Client: My target is an SRPBCC family protein from Actinoalloteichus, possibly just one domain of it, and I have a 77-residue minibinder.

Target: MEHQRRTTDPRDLAPPPEAGTLGLGDDGAWQILFRRHLAHPIDRVWAALSQPEHQREWLPGVRIEVRPGGSVLFDFGDEGSAEGTVAVVEAPTLLEHSWCWSDEPPSTVRWELATAADGGTELVLRHRAVDQGPAADFAVGWHGILDGLRAHLDGGTASTDHAALDVWYRAAAARS

Starting design: SMPEKIEEVVELLRAKAKENKQYKKALRYAIRARRAESEKEEEIYVDILIEEMEELAERLEDPKAAAEVRAMIELLQ

In silico complex, binder last:
């Protein structure tokens, strides 16, 4: 007769607030998806995303030249960097760019903004064609970046528990 | 001390990662452990780092390289 085991595993963490999802996309490669509500008008959110002076305030080490063919750099210092090129810009709703991290296959990042019913902004970030190996790391990164965007718009600083994110997203990736 | 052990592992992994990209993931978690702002955060990243190094040691074709990785694991335990 088998006994049902009760466990109190420290890794049984609650999902982080507004956690993204990881899994296989339509193309058979992994994708990462975040949906966030921002209590700010779409033009303000777009300016934070698209203007160099605003980018520098909430994303030090990141530079996106928001025009077709513009360069993309995400510099994480000792951890490495991603480079890319802007493919699509439709202000104030759409930015799409490539993502090439070191030796990993290239992937695509798409930022979509829409005005919400309450006058704020719905943001959807989709990172497609992600290799399974780095997917959890990228998800942790995007979660922190999006927390930082909200904090910047709200006039504060992000309070992101990156260790908890690493634990949770690594577990999420393993389940997929 | 654990911070000194973590620093030693970071430097060893950094040297290896310059020549073999298989070390890069473990190096990232070692750097995160070094940056930890609390003992709990440090323990979390050390645990993750050990898991990554165990997988790395299983993947490495050179038995001397695998043994060096396992020695780093022992240093952290």
């Amino acid at each position: 007769m088998e006994h049902q085991r009760r466990t109190t595993d420290p890794r049984d963490l609650a999902p982080p607030p507004e956690a993204g999802t990881l899994g296989l996309g339509d193309d058979g490669a992994w994708q990462i998806l975040f949906r966030r509500h921002l209590a700010h008008p779409i033009d303000r959110v777009w300016a934070a995303l698209s203007q160099p002076e605003h980018q520098r305030e909430w994303l030090p080490g990141v530079r996106i030249e928001v025009r077709p063919g513009g360069s993309v750099l995400f510099d994480f210092g000792d951890e490495g960097s991603a480079e890319g090129t802007v493919a699509v810009v439709e202000a104030p709703t759409l930015l799409e760019h490539s993502w090439c991290w070191s030796d990993e296959p290239p992937s695509t990042v798409r930022w979509e903004l829409a005005t919400a019913a309450d006058g704020g902004t719905e943001l959807v970030l989709r990172h497609r064609a992600v290799d399974q190996g780095p997917a959890a790391d990228f998800a942790v990164g995007w979660h922190g970046i999006l927390d930082g965007l909200r904090a910047h718009l709200d006039g504060g600083t992000a309070s992101t528990d990156h260790a908890a994110l690493d634990v949770w997203y690594r577990a999420a990736a393993a389940r997929s | 001390s654990m911070p000194e052990k973590i620093e030693e592992v970071v430097e060893l992994l950094r040297a290896k990662a310059k020549e073999n990209k298989q070390y890069k993931k473990a190096l990232r978690y070692a750097i995160r452990a070094r940056r930890a702002e609390s003992e709990k955060e440090e323990e979390i990243y050390v645990d993750i780092l050990i898991e990554e190094m165990e997988e790395l040691a299983e993947r490495l074709e050179d038995p001397k390289a695998a043994a060096e990785v396992r020695a780093m694991i022992e240093l952290l335990q």

How does the binder sit?

Consultant: Every structure and outcome here comes from computation, not from experiment. The binder uses its second and third helices. Helix 2 presents Arg28, Arg32, Arg34 and Arg35 to an acidic patch made of the target's Asp78, Glu79, Asp137 and Asp166. On helix 3, Ile44 and Tyr45 rest against the target's Ala163, while Ile48, Glu51 and Glu52 gather around its Arg170, joined by Tyr29 from helix 2.

Client: What does Glu42→Gln in the binder's helix 3 do?

Consultant: It is predicted to be neutral. Neither side chain makes lasting contact with the target, so the lost charge probably had no partner there. The starting design remains the running best.

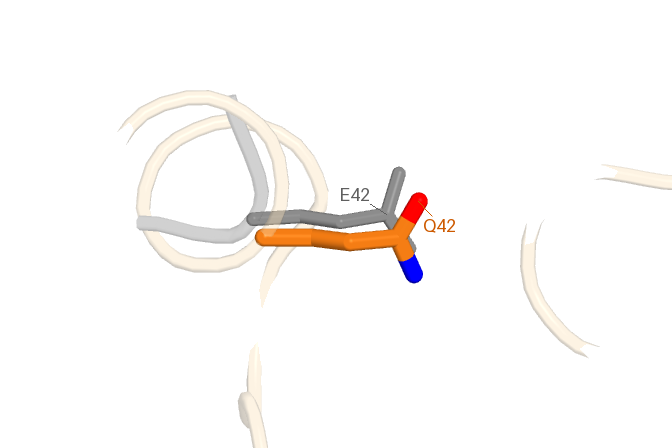
Glu42→Gln, with no target residue near enough to draw; close-ups show the old side chain in gray, the new in orange and target residues in blue. Throughout, dashed lines are the polar contacts of just the one model drawn; the description keeps to bonds found in a majority of the models.

Client: And Arg32→Ala in helix 2?

Consultant: That variant scores below the running best and is dropped. Arg32 lies along the target's Glu79 and forms salt bridges with it, Asp137 and Asp166. Alanine has neither the reach nor the charge to do this, and a new contact between the binder's Ile50 and the target's Arg5 apparently cannot compensate.

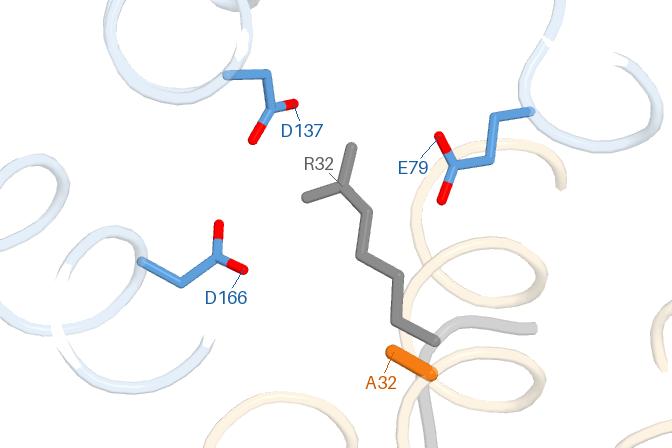
Arg32→Ala with the target's Glu79, Asp137 and Asp166.

Client: What about Lys25→Leu, also in helix 2?

Consultant: The predicted effect is positive, and this becomes the running best. Lys25 hydrogen-bonds to the backbone of the target's Gly133, but sits near the like charge of its Arg170. Leucine rests against the target's Asp137 instead, and removing the repulsion may explain the gain. The binder's Ile48 also reaches Asp166 and its Glu55 pairs with Arg170, though Tyr29 loses a hydrogen bond to Asp137 and Glu52 loses its packing against Arg170.

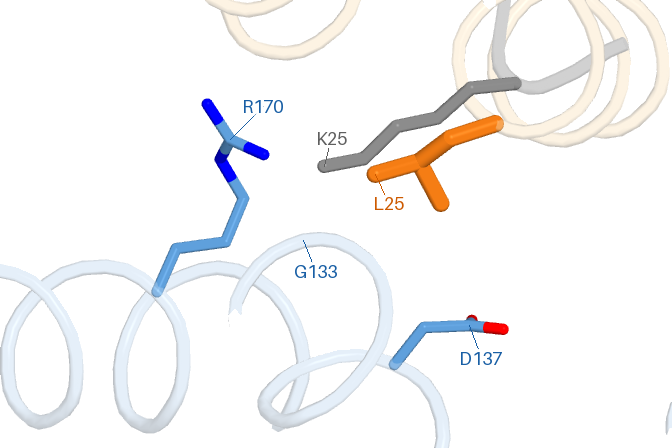
Lys25→Leu with the target's Gly133, Asp137 and Arg170.

Client: How does Tyr45→Arg in helix 3 fare?

Consultant: The modelled interface deteriorates sharply, so tyrosine stays. Its ring lies against the target's Ala163 and Asp166, and it hydrogen-bonds to Asp166 and the Ala163 backbone. Arginine still touches Ala163 and makes a salt bridge with Asp166, but the backbone bond goes, and the binder's Ile48 leaves Arg170. The ring's fit seems to matter more than a complementary charge.

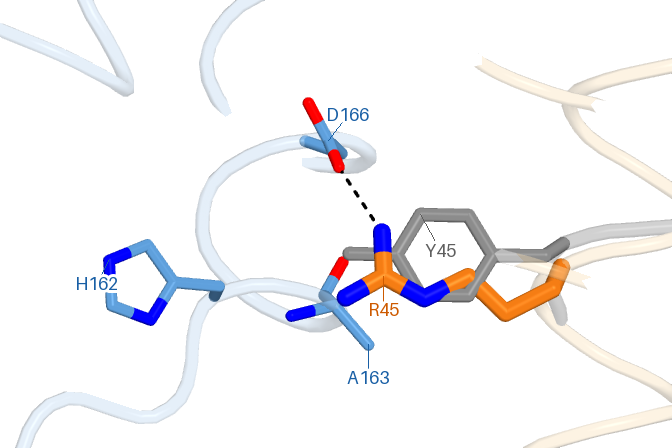
Tyr45→Arg with the target's His162, Ala163 and Asp166.

Client: What happens with Tyr29→Trp?

Consultant: It scores far below the running best and is not kept. Tyr29 leans on the target's Arg170, and tryptophan touches both Arg170 and Asp166. However, the binder's Glu52 and Glu55 lose their salt bridges to Arg170, and Ile48 comes away from Asp166. The larger ring may crowd its neighbours out of position.

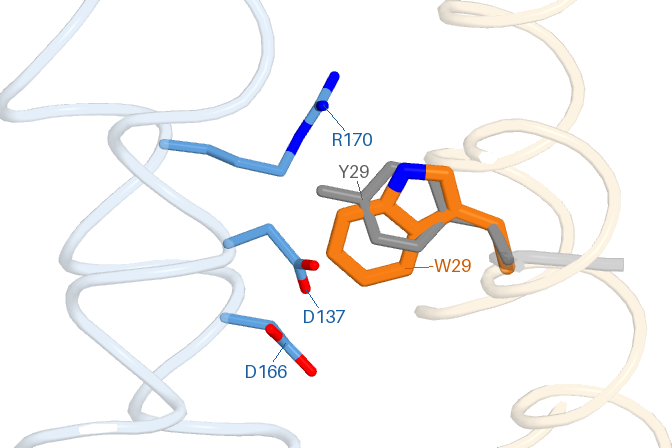
Tyr29→Trp with the target's Asp137, Asp166 and Arg170.

Client: And Tyr29→Leu/Glu52→Asp together?

Consultant: The pair is predicted to be strongly deleterious and is set aside. Tyr29's packing and Glu52's salt bridge both dwindle to glancing contact with the target's Arg170, and Glu55's bridge is lost too. Leucine lacks a flat aromatic face and aspartate has less reach than glutamate, so either could be responsible.

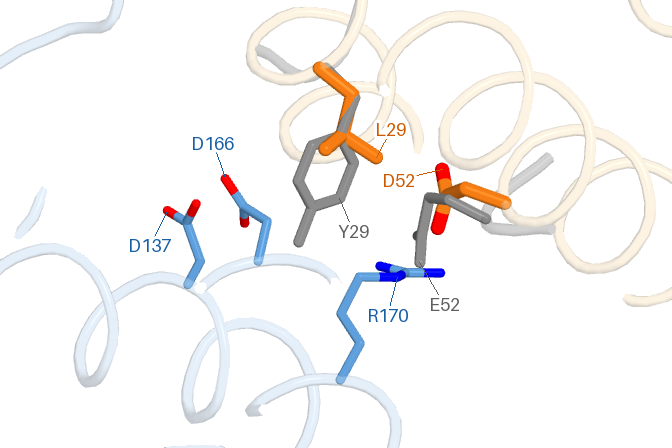
Tyr29→Leu/Glu52→Asp with the target's Asp137, Asp166 and Arg170.

Client: What about Ile44→Phe/Ile48→Gln in helix 3?

Consultant: The predicted effect is strongly negative, and both isoleucines stay. Ile44 normally sits against the target's Ala163, and Ile48 against its Asp166 and Arg170. The variant cannot be placed reliably on the target, so its contacts are unknown. Extra bulk at 44 or polarity at 48 could spoil a close fit.

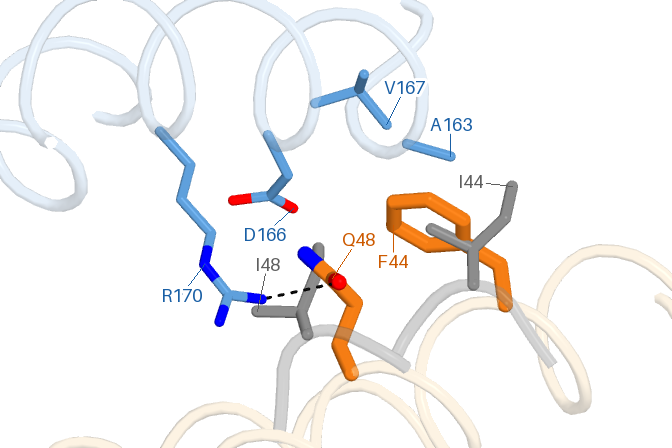
Ile44→Phe/Ile48→Gln with the target's Ala163, Asp166, Val167 and Arg170.

Client: How does Lys24→His/Tyr29→Gln in helix 2 compare?

Consultant: The modelled interaction gets much weaker, so neither swap is kept. Lys24 touches the target's Ser102 and pairs with its Asp103, whereas histidine hydrogen-bonds to its Glu104. Glutamine gives up Tyr29's hold on Arg170 and only grazes Asp137 and Asp166. Losing the ring is a plausible cause, but the two effects cannot be separated.

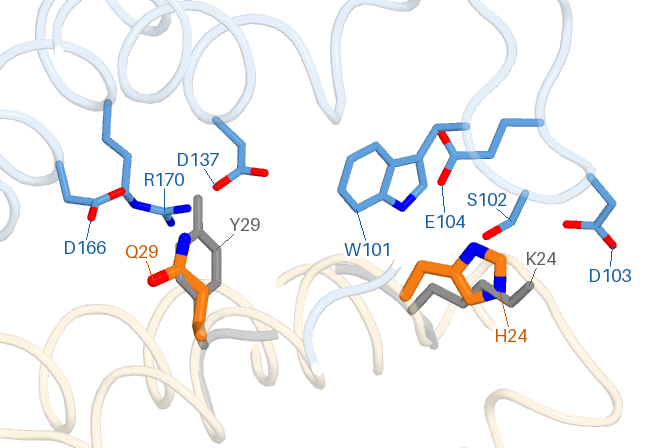
Lys24→His/Tyr29→Gln with target residues including Ser102, Asp103, Glu104 and Arg170.

Client: What does Arg35→Lys do?

Consultant: It scores about level with the running best, which stays as it is. Arg35 forms a salt bridge with the target's Glu79, and lysine pairs with both Glu79 and Asp78. Either positive side chain appears to suit this acidic spot.

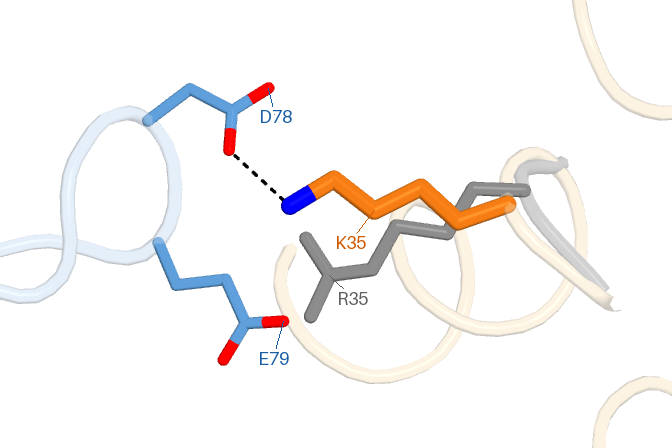
Arg35→Lys with the target's Asp78 and Glu79.

Client: And Ile31→Val/Glu52→Leu?

Consultant: This variant falls far below the running best and is discarded. Ile31 nestles against the target's Asp78 and Glu79, while the shorter valine just brushes Asp78. Leucine at 52 touches Arg170 but cannot replace glutamate's salt bridge, and the binder's Tyr29 shifts from Arg170 to Asp166. Both regions change, so the cost cannot be assigned to one swap.

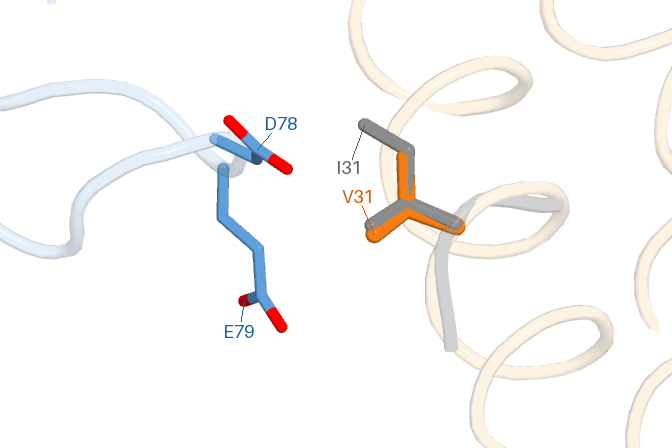
Ile31→Val with the target's Asp78 and Glu79.

Client: What about Lys21→Met in helix 2?

Consultant: The modelled interface is essentially unchanged in quality, and the swap is not adopted. In the running best, Lys21 only skims the target's Asp103, Glu104 and Pro105. Methionine settles against Glu104, but that peripheral contact seems to add little.

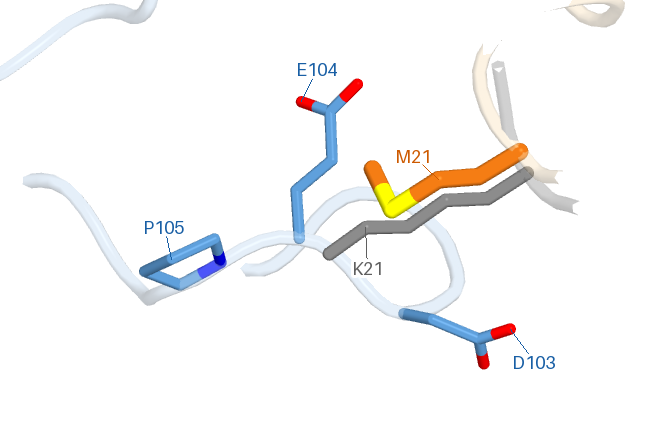
Lys21→Met with the target's Asp103, Glu104 and Pro105.

Client: And Lys21→Pro/Glu55→Leu?

Consultant: The modelled interface improves, and both swaps join Leu25 in the running best. Proline gives up lysine's faint contacts, and leucine trades Glu55's salt bridge with the target's Arg170 for a passing touch. The contacts do not explain the gain. Proline can stabilise the start of a helix and leucine favors helical structure, but neither swap can be credited alone.

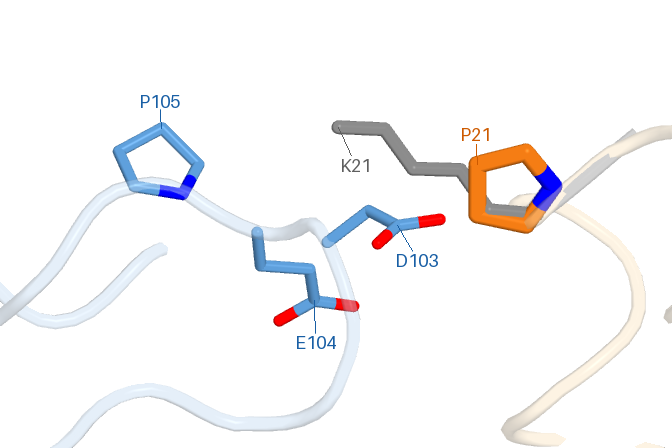
Lys21→Pro with the target's Asp103, Glu104 and Pro105.

Client: How does Gln22→Arg come out?

Consultant: The predicted effect is negligible, so the running best stands. Neither residue engages the target steadily. The binder's Lys24 gains contact with the target's Trp101, and its Arg28 gains a salt bridge with Glu79, without any clear benefit.

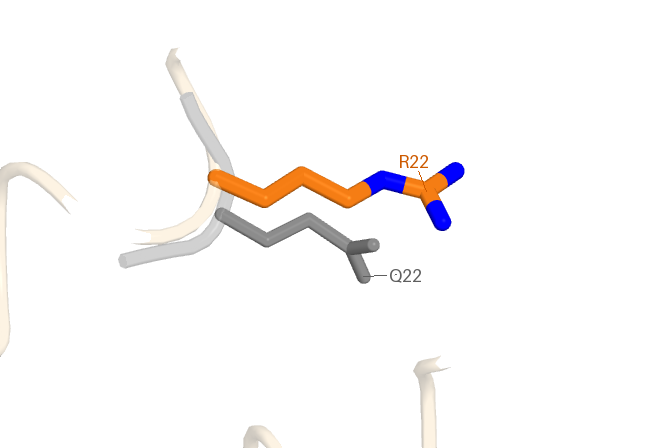
Gln22→Arg, with no target residue near enough to draw.

Client: What about Lys24→Gly?

Consultant: It is predicted to be beneficial and is carried into the running best. At this stage Lys24 touches and hydrogen-bonds to the target's Ser102, whereas glycine makes no lasting contact. That leaves the gain unexplained, though it suggests the lysine's hold on this loop is dispensable.

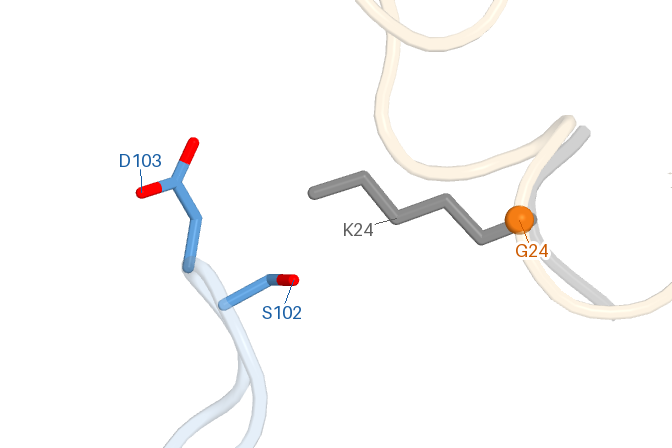
Lys24→Gly with the target's Ser102 and Asp103.

Client: And Tyr29→Ser/Ile31→Val?

Consultant: The modelled interaction weakens greatly, and the pair is rejected. Tyr29 here both lies against the target's Arg170 and hydrogen-bonds to it, while serine hardly reaches it. Valine keeps isoleucine's contacts with Asp78 and Glu79. That points toward the missing ring, although valine may contribute.

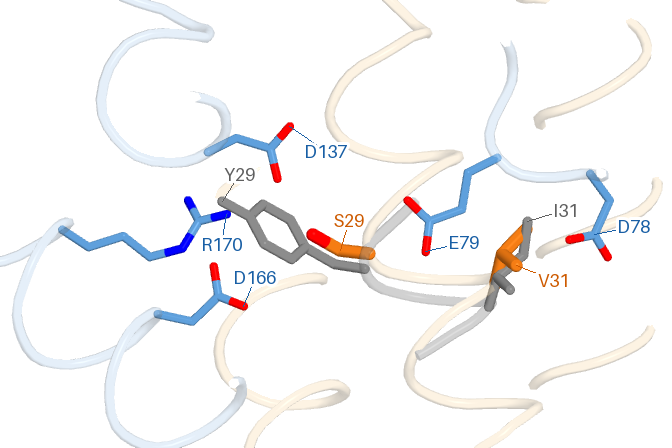
Tyr29→Ser/Ile31→Val with the target's Asp78, Glu79, Asp137, Asp166 and Arg170.

Client: What does Arg32→His do?

Consultant: The predicted effect is large and negative, so arginine stays. Histidine manages a hydrogen bond to the target's Glu79, but the salt bridges to Glu79, Asp137 and Asp166 vanish. Like alanine, it is shorter than arginine and largely uncharged, which probably leaves this acidic cluster unsatisfied.

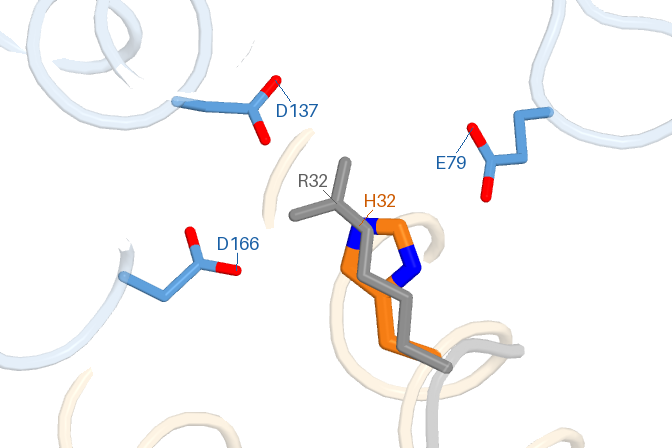
Arg32→His with the target's Glu79, Asp137 and Asp166.

Client: Which design is best overall?

Consultant: The one carrying Lys21→Pro/Lys24→Gly/Lys25→Leu/Glu55→Leu. It scores far above the starting design, and its interface is predicted with confidence.

Final design: SMPEKIEEVVELLRAKAKENPQYGLALRYAIRARRAESEKEEEIYVDILIEEMELLAERLEDPKAAAEVRAMIELLQ

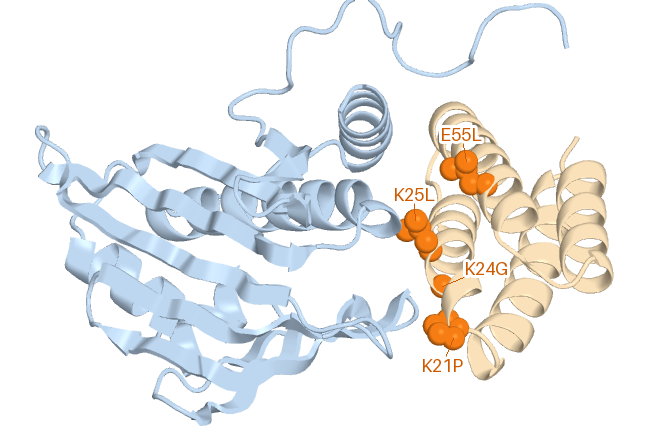
The final complex, with the target in pale blue, the binder in pale orange and side chains that differ from the start as orange spheres.

Client: So what does this target want from a binder?

Consultant: The predictions favor positive side chains facing its acidic patch, above all arginine at binder position 32, reaching Glu79, Asp137 and Asp166. Arg28, Arg34 and Arg35 add salt bridges nearby, and lysine serves about equally at 35. They also favor tyrosine at 45, against Ala163 and Asp166, and tyrosine at 29 against Arg170, which Glu51 and Glu52 meet with negative charge. The best design keeps isoleucines at 31, 44 and 48 for close packing, though these and Glu52 are only varied in pairs.

At the edge, the predictions prefer leucine to lysine at 25, near Arg170, and do not need lysines at 21 or 24. They argue against shortening or neutralising Arg32, exchanging Tyr45's ring for a charge, and replacing Tyr29 with a larger ring or, judging from paired swaps, a nonaromatic side chain.